# Mutating an antibody Fv against the BAZ1A bromodomain

Target, the BAZ1A bromodomain (UniProt Q9NRL2): GGVHELSAFEQLVVELVRHDDSWPFLKLVSKIQVPDYYDIIKKPIALNIIREKVNKCEYKLASEFIDDIELMFSNCFEYNPRNTSEAKAGTRLQAFFHIQAQKL

Starting Fv, with heavy (HC) and light (LC) chains each numbered sequentially: VH: QVQLVESGGGVVQPGRSLRLSCAASGFTFSSYAMHWVRQAPGKGLEWVAIISYSGSDKYSVDSVKGRFTISRDNSKNTLFLQMNSLRAEDTAVYYCARYPYYSRGTYFDPWGQGTTVTVSS VL: QSVLTQPPSVSAAPGQKVTISCSGSSSNIGNEYVSWYQQLPGTAPKLLIYENNKRPSGIPDRFSGSKSGTSTTLGITGLQTGDEADYYCATWDDSLSGYVFGGGTKLTVL

This is the structural model for those sequences.
């Protein structure tokens, strides 16, 4: 539950942010920069938002935290074709996340 | 072959309007967001506006907001820029350019050859 | 004044190498992909480099791009007289919520 789980979520998010492949995921995609993004992606999420949800104790279960992280990767793969730098970064960061998530 | 061709430029007095067109061919126009970019005489490039593939989302640089409207007709493979309340500082060559749909990288490819707008008394 | 700073001009002899710098900030180059454009006299810009260091089909490998921190560099080796052009870097700027170009660099091949 409480303080121990939140500390573990924060530690995991910090590790994801520090990873070299975090660059597509740090903040929400700008609607002005990419005007078509929100026609395709209906549940946008990014690491800065997930970190804020951890800080505000909005995750009641580890599964809720994991679901948001997995949604972040799913959005990347839905929007970006597999041969793009974004999708490749997503693949590598997701693999790293799965290793780190074993600690939960 | 992917091609963009602009038209509709000309010489007009301040306060008047012009409508620029950009005819697209060689690609599925309705699958791509599109830009307008301009270049004042002897100056560099300035981004003007972007429109989503469907035409539903439109954004422009602050200096033209409220005066210029980007639009598209996907049935005719044509992009438009309606320029109202023209000012001397709007004098430029206007280019249309494609936004690559399958990447969120920030680049412009291809470009049209441009159409010249001159706003003078 | 451009948000992205380029030298106004560079020059070198045929066969030599030049680099063109482009300096920005964390609101643009630091966190965004950079692209480079060649504008030959009297013509429209043409894409040379995208995603910091990738070349589209048809661009020879003597054109290269790199990015470090908040700066990016276009490299041109084996200079030819046909390379005389204006060169622009471009990226997204999150603070301005807009696309931005450098002021341009005029390359002269002497």
């Amino acid at each position: 539950g409480g303080v121990h789980e939140l500390s573990a979520f924060e530690q995991l998010v910090v590790e994801l942010v520090r990873h070299d492949d975090s660059w597509p995921f740090l903040k929400l995609v700008s609607k002005i920069q990419v005007p078509d993004y929100y026609d395709i992606i209906k549940k946008p999420i990014a690491l800065n938002i997930i970190r804020e949800k951890v800080n505000k104790c909005e995750y009641k279960l580890a599964s809720e935290f994991i679901d948001d992280i997995e949604l972040m990767f799913s959005n990347c793969f839905e929007y970006n074709p597999r041969n793009t730098s974004e999708a490749k970064a997503g693949t590598r960061l997701q693999a790293f996340f799965h290793i780190q998530a074993q600690k939960l | 072959q992917v091609q963009l061709v602009e038209s509709g430029g000309g010489v007009v007095q301040p306060g008047r309007s012009l409508r620029l067109s950009c005819a697209a061919s060689g690609f599925t126009f309705s699958s791509y967001a599109m830009h307008w970019v301009r270049q004042a005489p002897g100056k560099g490039l300035e981004w003007v506006a972007i429109i989503s593939y469907s035409g539903s989302d439109k954004y422009s640089v602050d200096s033209v907001k409220g005066r210029f409207t980007i639009s598209r007709d996907n049935s005719k493979n044509t992009l438009f820029l309606q320029m109202n309340s023209l000012r001397a500082e709007d004098t430029a060559v206007y280019y249309c350019a494609r936004y690559p749909y399958y990447s969120r990288g920030t680049y412009f490819d291809p470009w049209g050859q441009g159409t010249t707008v001159t706003v003078s008394s | 004044q451009s948000v992205l700073t380029q030298p106004p001009s560079v020059s070198a002899a045929p066969g030599q190498k030049v680099t063109i710098s482009c300096s920005g900030s964390s609101s643009n180059i630091g966190n965004e992909y950079v692209s480079w454009y060649q504008q030959l006299p009297g013509t429209a810009p043409k894409l040379l480099i995208y995603e910091n260091n990738k070349r589209p089909s048809g661009i020879p490998d003597r054109f290269s791009g790199s990015k470090s921190g908040t700066s990016t560099t276009l490299g041109i080796t084996g200079l030819q007289t046909g390379d005389e052009a204006d060169y622009y870097c471009a990226t997204w700027d999150d603070s301005l919520s807009g696309y931005v170009f450098g002021g341009g660099t005029k390359l002269t091949v002497l």

All structures and outcomes here are model predictions, and none has been checked by experiment.

## Step 1: HC I50Y/S54E/Y99I

HC I50Y/S54E/Y99I leaves computed binding about level. The larger HC Y50 trades packing on target P35 for contact with target I32 and a hydrogen bond to the K31 backbone. HC E54 and I99 offer little contact, and HC Y53 loses its backbone hydrogen bond to target D36. The starting design remains the template.

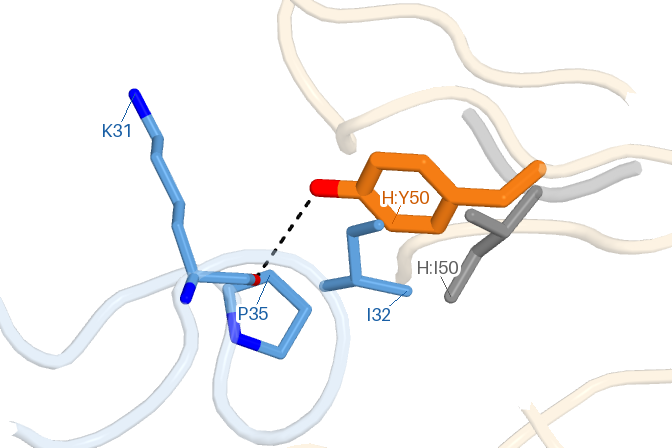
HC I50Y (old side chain gray, new orange) near target K31, I32 and P35 (blue), with the old binder overlaid on the new pose. Only one of the repeated predictions is pictured each time, with dashes for its possible hydrogen bonds; some don't hold up in repeat predictions, and the text doesn't count them.

## Step 2: HC A33Y and LC E32T

HC A33Y with LC E32T is predicted to be severely damaging and is dropped. In the template, HC A33 grazes target P35 and D36, and LC E32 hydrogen-bonds to target Q33. The mutant cannot be placed reliably, so crowding by the tyrosine is only a guess.

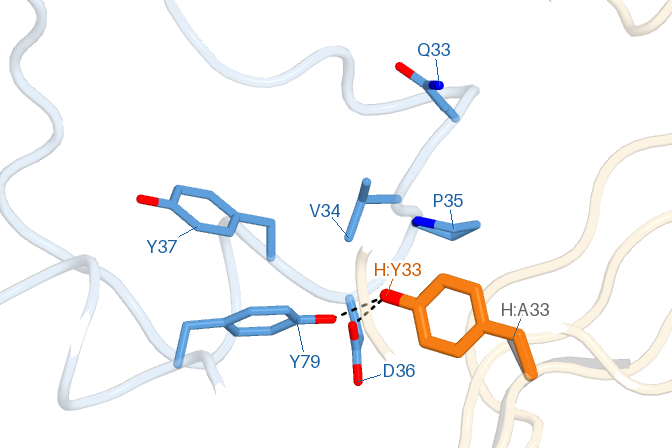
HC A33Y near target Q33 to Y37 and Y79, with the old binder overlaid on the new pose.

## Step 3: HC S54E/Y99I

The calculation favors HC S54E/Y99I, which becomes the template. HC I99 gives up the tyrosine's faint contact with target Q33 and V34, while HC E54 puts a negative charge near target D39. Neither explains the gain, though elsewhere LC E32 swaps its bond to target Q33 for a salt bridge with K27. Comparison with step 1 suggests that HC I50Y cancels the benefit.

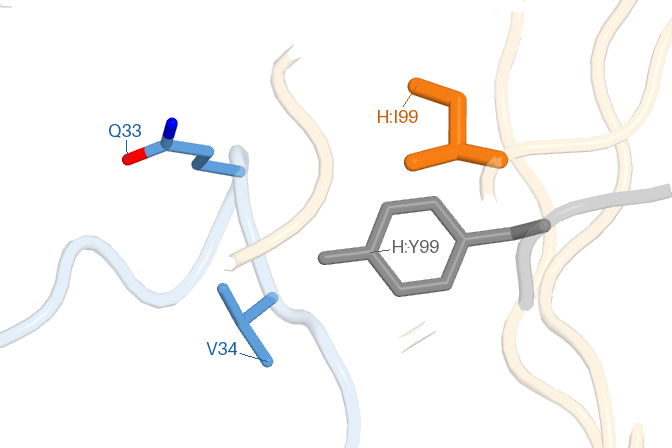
HC Y99I beside target Q33 and V34.

## Step 4: HC I50V/S56R

HC I50V/S56R is predicted to be tolerated, without gain. HC V50 still rests against target P35, and HC R56 forms a salt bridge with target D39, which the serine does not reach. Losing the bridge from LC E32 to target K27 may offset this. The template stays.

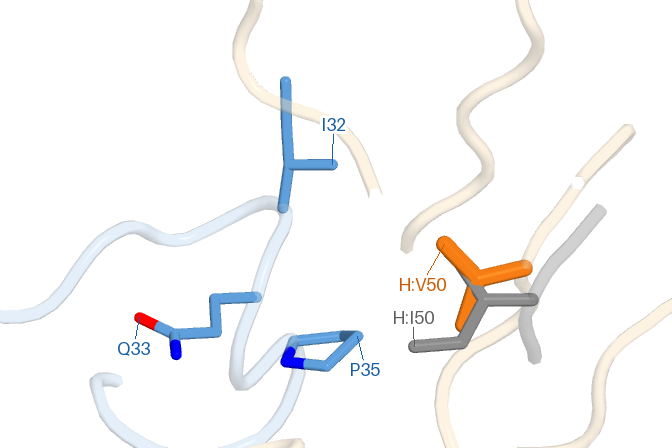
HC I50V beside target I32, Q33 and P35.

## Step 5: HC I50V/S56K

Computed binding hardly moves with HC I50V/S56K, so the template is unchanged. Lysine pairs with target D39 as arginine does, and valine keeps the contact with target P35. Again LC E32 leaves target K27 for Q33, apparently exchanging one charge pair for another.

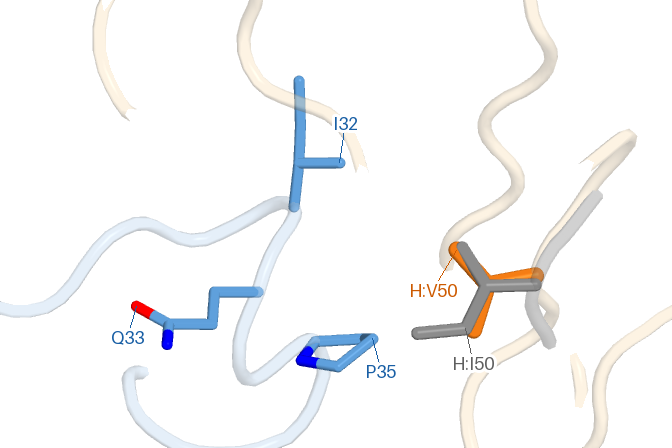
HC I50V with target I32, Q33 and P35.

## Step 6: HC Y101N

HC Y101N is neutral in the calculation and is not kept. The tyrosine packs against target D36 and hydrogen-bonds to it, whereas the shorter asparagine finds no stable partner. New hydrogen bonds from HC Y53 to target D36 and from HC S103 to target E86 may compensate.

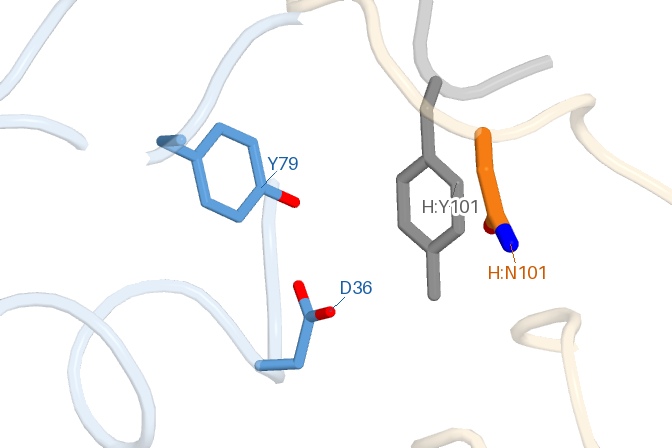
HC Y101N near target D36 and Y79.

## Step 7: HC I50V/Y102W

With HC I50V/Y102W, computed binding goes down, and the pair is discarded. HC W102 lies against target P81 and T84, where the tyrosine only skims T84 and E86. However, HC V50 loosens from target P35, and LC E51 approaches the like-charged target E86. Since valine is tolerated in steps 4 and 5, the bulky tryptophan is the likelier cause, although it is not tested alone.

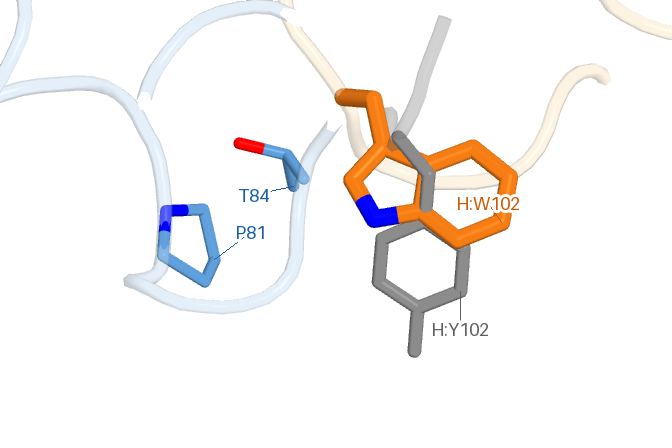
HC Y102W beside target P81 and T84.

## Step 8: HC Y101S and LC E32N/S97D

HC Y101S with LC E32N/S97D makes little difference to predicted binding. HC S101 loses the contact with target D36, and the uncharged LC N32 loses the salt bridge with target K27. Perhaps balancing this, LC D97 hydrogen-bonds to target S30 and packs against I32, which the serine only brushes. The template stands.

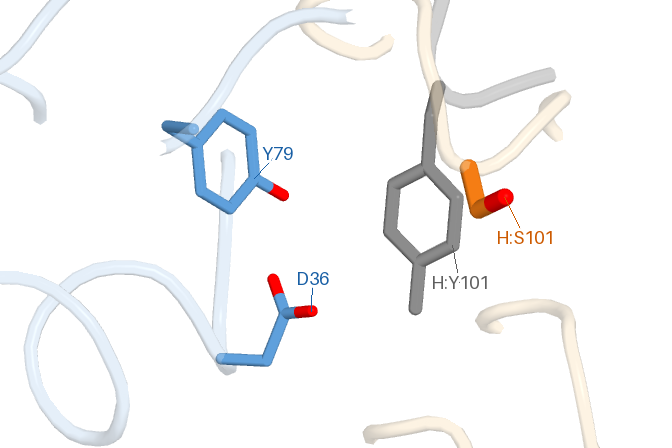
HC Y101S near target D36 and Y79.

## Step 9: LC Y33F/G98A

LC Y33F/G98A is predicted to be advantageous and joins the template. Without the hydroxyl, the LC F33 ring keeps its contact with target W23 and also meets S85. LC residue 98 has no lasting target contact before or after, though alanine may stiffen its loop. Either mutation could be responsible.

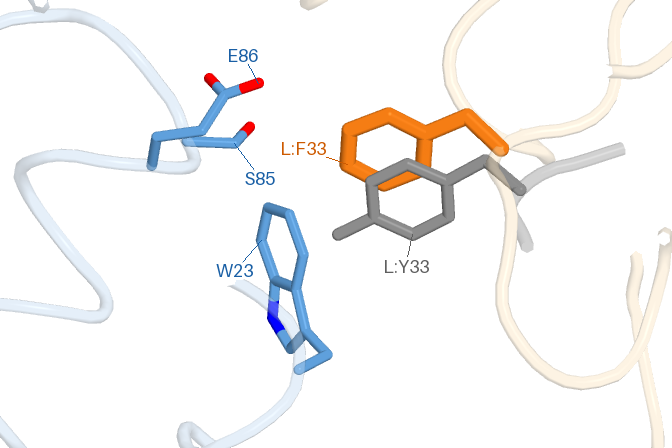
LC Y33F beside target W23, S85 and E86.

## Step 10: HC E54S

The reversion HC E54S is tolerated in the calculation, with no net change, and is not adopted. The glutamate has no stable partner in this template, and serine only grazes target D39. This suggests that HC Y99I is the more useful mutation of step 3.

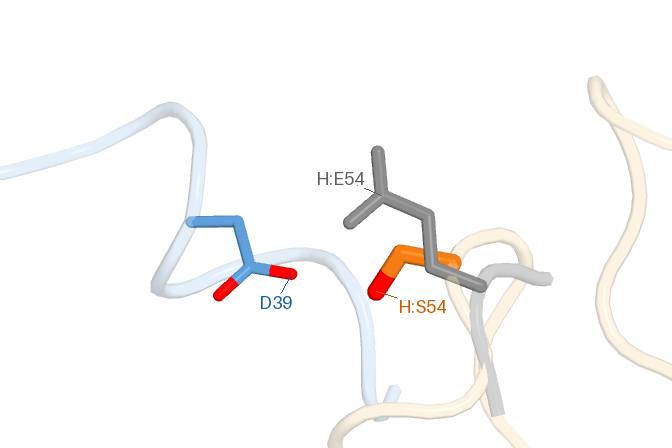
HC E54S near target D39.

## Step 11: HC I50V/E54S/S56K

Computed binding goes up slightly with HC I50V/E54S/S56K, giving a new template. HC V50 stays on target P35, now joined by HC A33, and HC D57 packs against target K31. HC S54 brushes target D39, but HC K56 lacks its salt bridge from step 5. The small gain may reflect closer packing nearby and cannot be assigned to one mutation.

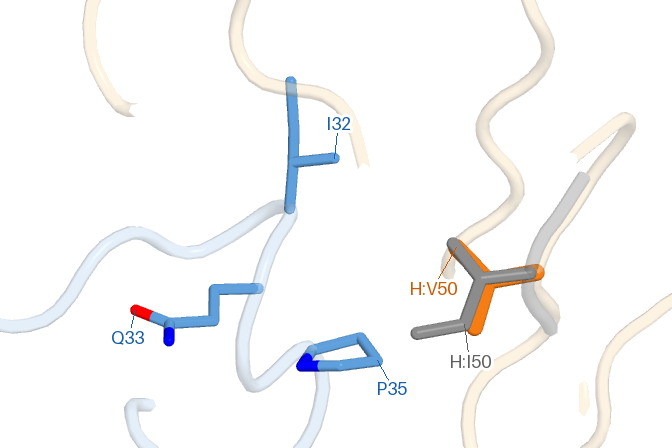
HC I50V next to target I32, Q33 and P35.

## Step 12: HC Y101S and LC E32H

HC Y101S with LC E32H is slightly disfavored by the calculation and is set aside. HC residue 101 makes no persistent contact in either form. LC H32 only skims target Q33, so loss of the glutamate's hydrogen bond there is a plausible cost.

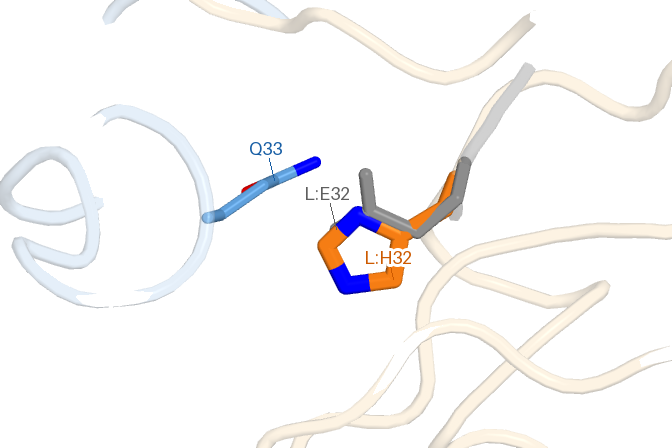
LC E32H beside target Q33.

## Step 13: HC Y101S

Alone, HC Y101S is predicted to be neutral, and the template holds. Neither side chain engages the target steadily. HC S103 gains contacts with target Y79 and N80, while HC Y53 loses its backbone bond to target D36. This points to LC E32H as the liability in step 12.

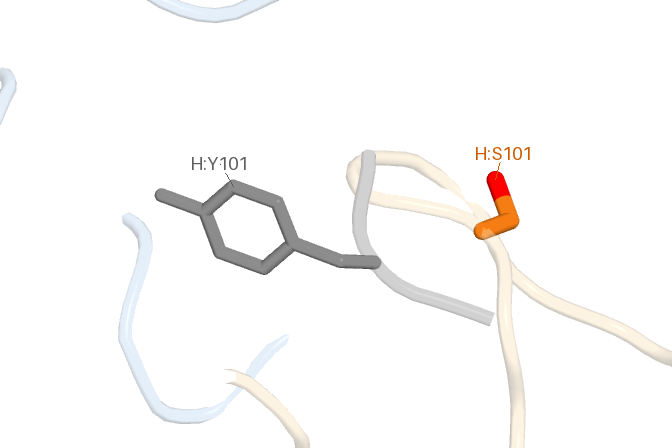
HC Y101S, with the old binder overlaid on the new pose and no target residue near enough to draw.

## Step 14: HC I99K/Y101S

HC I99K/Y101S leaves computed binding essentially unchanged and is not carried forward. Both positions lack stable contacts in the template. Now HC K99 grazes target Q33, and the HC S101 backbone hydrogen-bonds to target Y79. Possibly offsetting this, HC A33 leaves target P35 and LC E51 nears the acidic target E86.

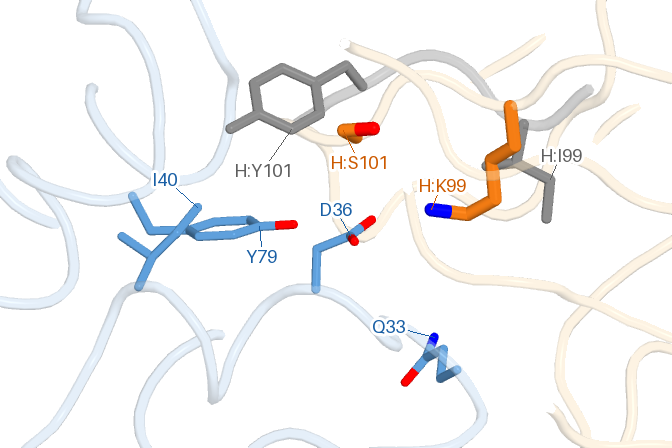
HC I99K/Y101S among target Q33, D36, I40 and Y79.

## Step 15: LC F33Y/D94Y

The calculation strongly disfavors LC F33Y/D94Y, and the template is retained. LC Y33 still contacts target W23, but LC Y94 merely lies against target K27, where aspartate forms a salt bridge. HC contacts with target P35, D36 and P81 also rearrange. The lost charge pair may matter, but the restored hydroxyl also undoes part of step 9, and the two effects are not separated.

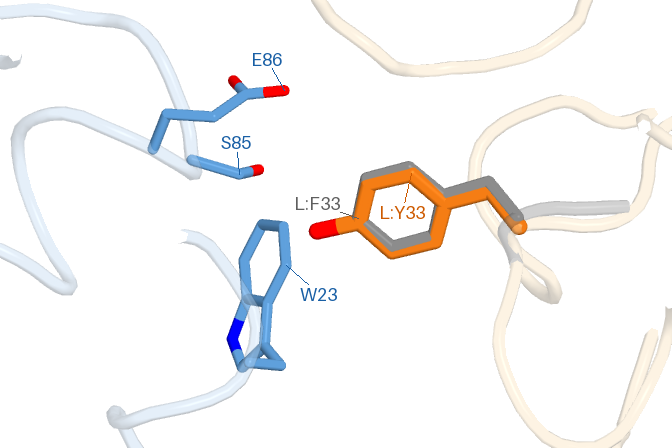
LC F33Y beside target W23, S85 and E86.

## Final design: HC I50V/S56K/Y99I and LC Y33F/G98A

The best design is the template from step 11. The calculation favors it by a wide margin over the start, with moderate confidence in the interface.

Final sequence: VH: QVQLVESGGGVVQPGRSLRLSCAASGFTFSSYAMHWVRQAPGKGLEWVAVISYSGKDKYSVDSVKGRFTISRDNSKNTLFLQMNSLRAEDTAVYYCARIPYYSRGTYFDPWGQGTTVTVSS VL: QSVLTQPPSVSAAPGQKVTISCSGSSSNIGNEFVSWYQQLPGTAPKLLIYENNKRPSGIPDRFSGSKSGTSTTLGITGLQTGDEADYYCATWDDSLSAYVFGGGTKLTVL

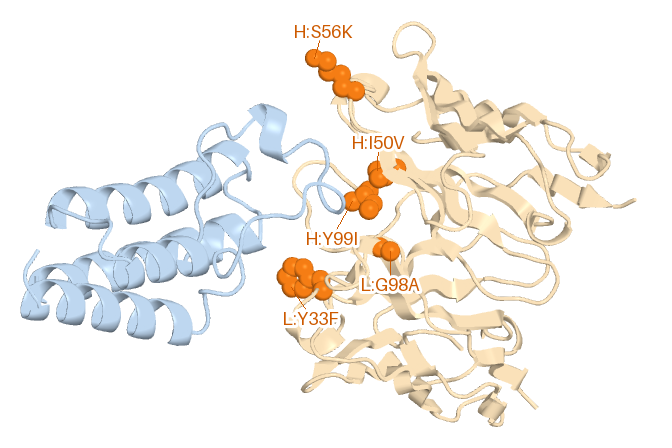
The final complex, with the target pale blue, the binder pale orange and side chains that differ from the start as orange spheres.

## What the predictions favor

Along the target's K27 to D36 stretch, the predictions favor acidic residues facing the lysines: LC D94 at target K27 and HC D57 at target K31. LC E32 can serve either target K27 or Q33. The aromatic HC Y59 and LC W92 cover target S30 to Q33, LC Y99 bonds to the target Q33 backbone, and HC Y53 meets target D36. The compact HC A33, V50 and S52 surround target P35.

Elsewhere, LC F33 supplies a ring for target W23, and HC Y102 another for target Y79 and P81. HC R104 bonds to target P24 and E86, and the polar LC E51 and K54 to target S85. Many of these positions are never varied, so their roles rest on modelled contacts alone.

HC positions 54, 56 and 101 appear permissive, and an added salt bridge to target D39 brings no clear predicted gain. Although the evidence comes from combined mutations, the predictions argue against larger aromatics at HC 33, 50 and 102, histidine at LC 32, and trading the LC D94 charge for a ring.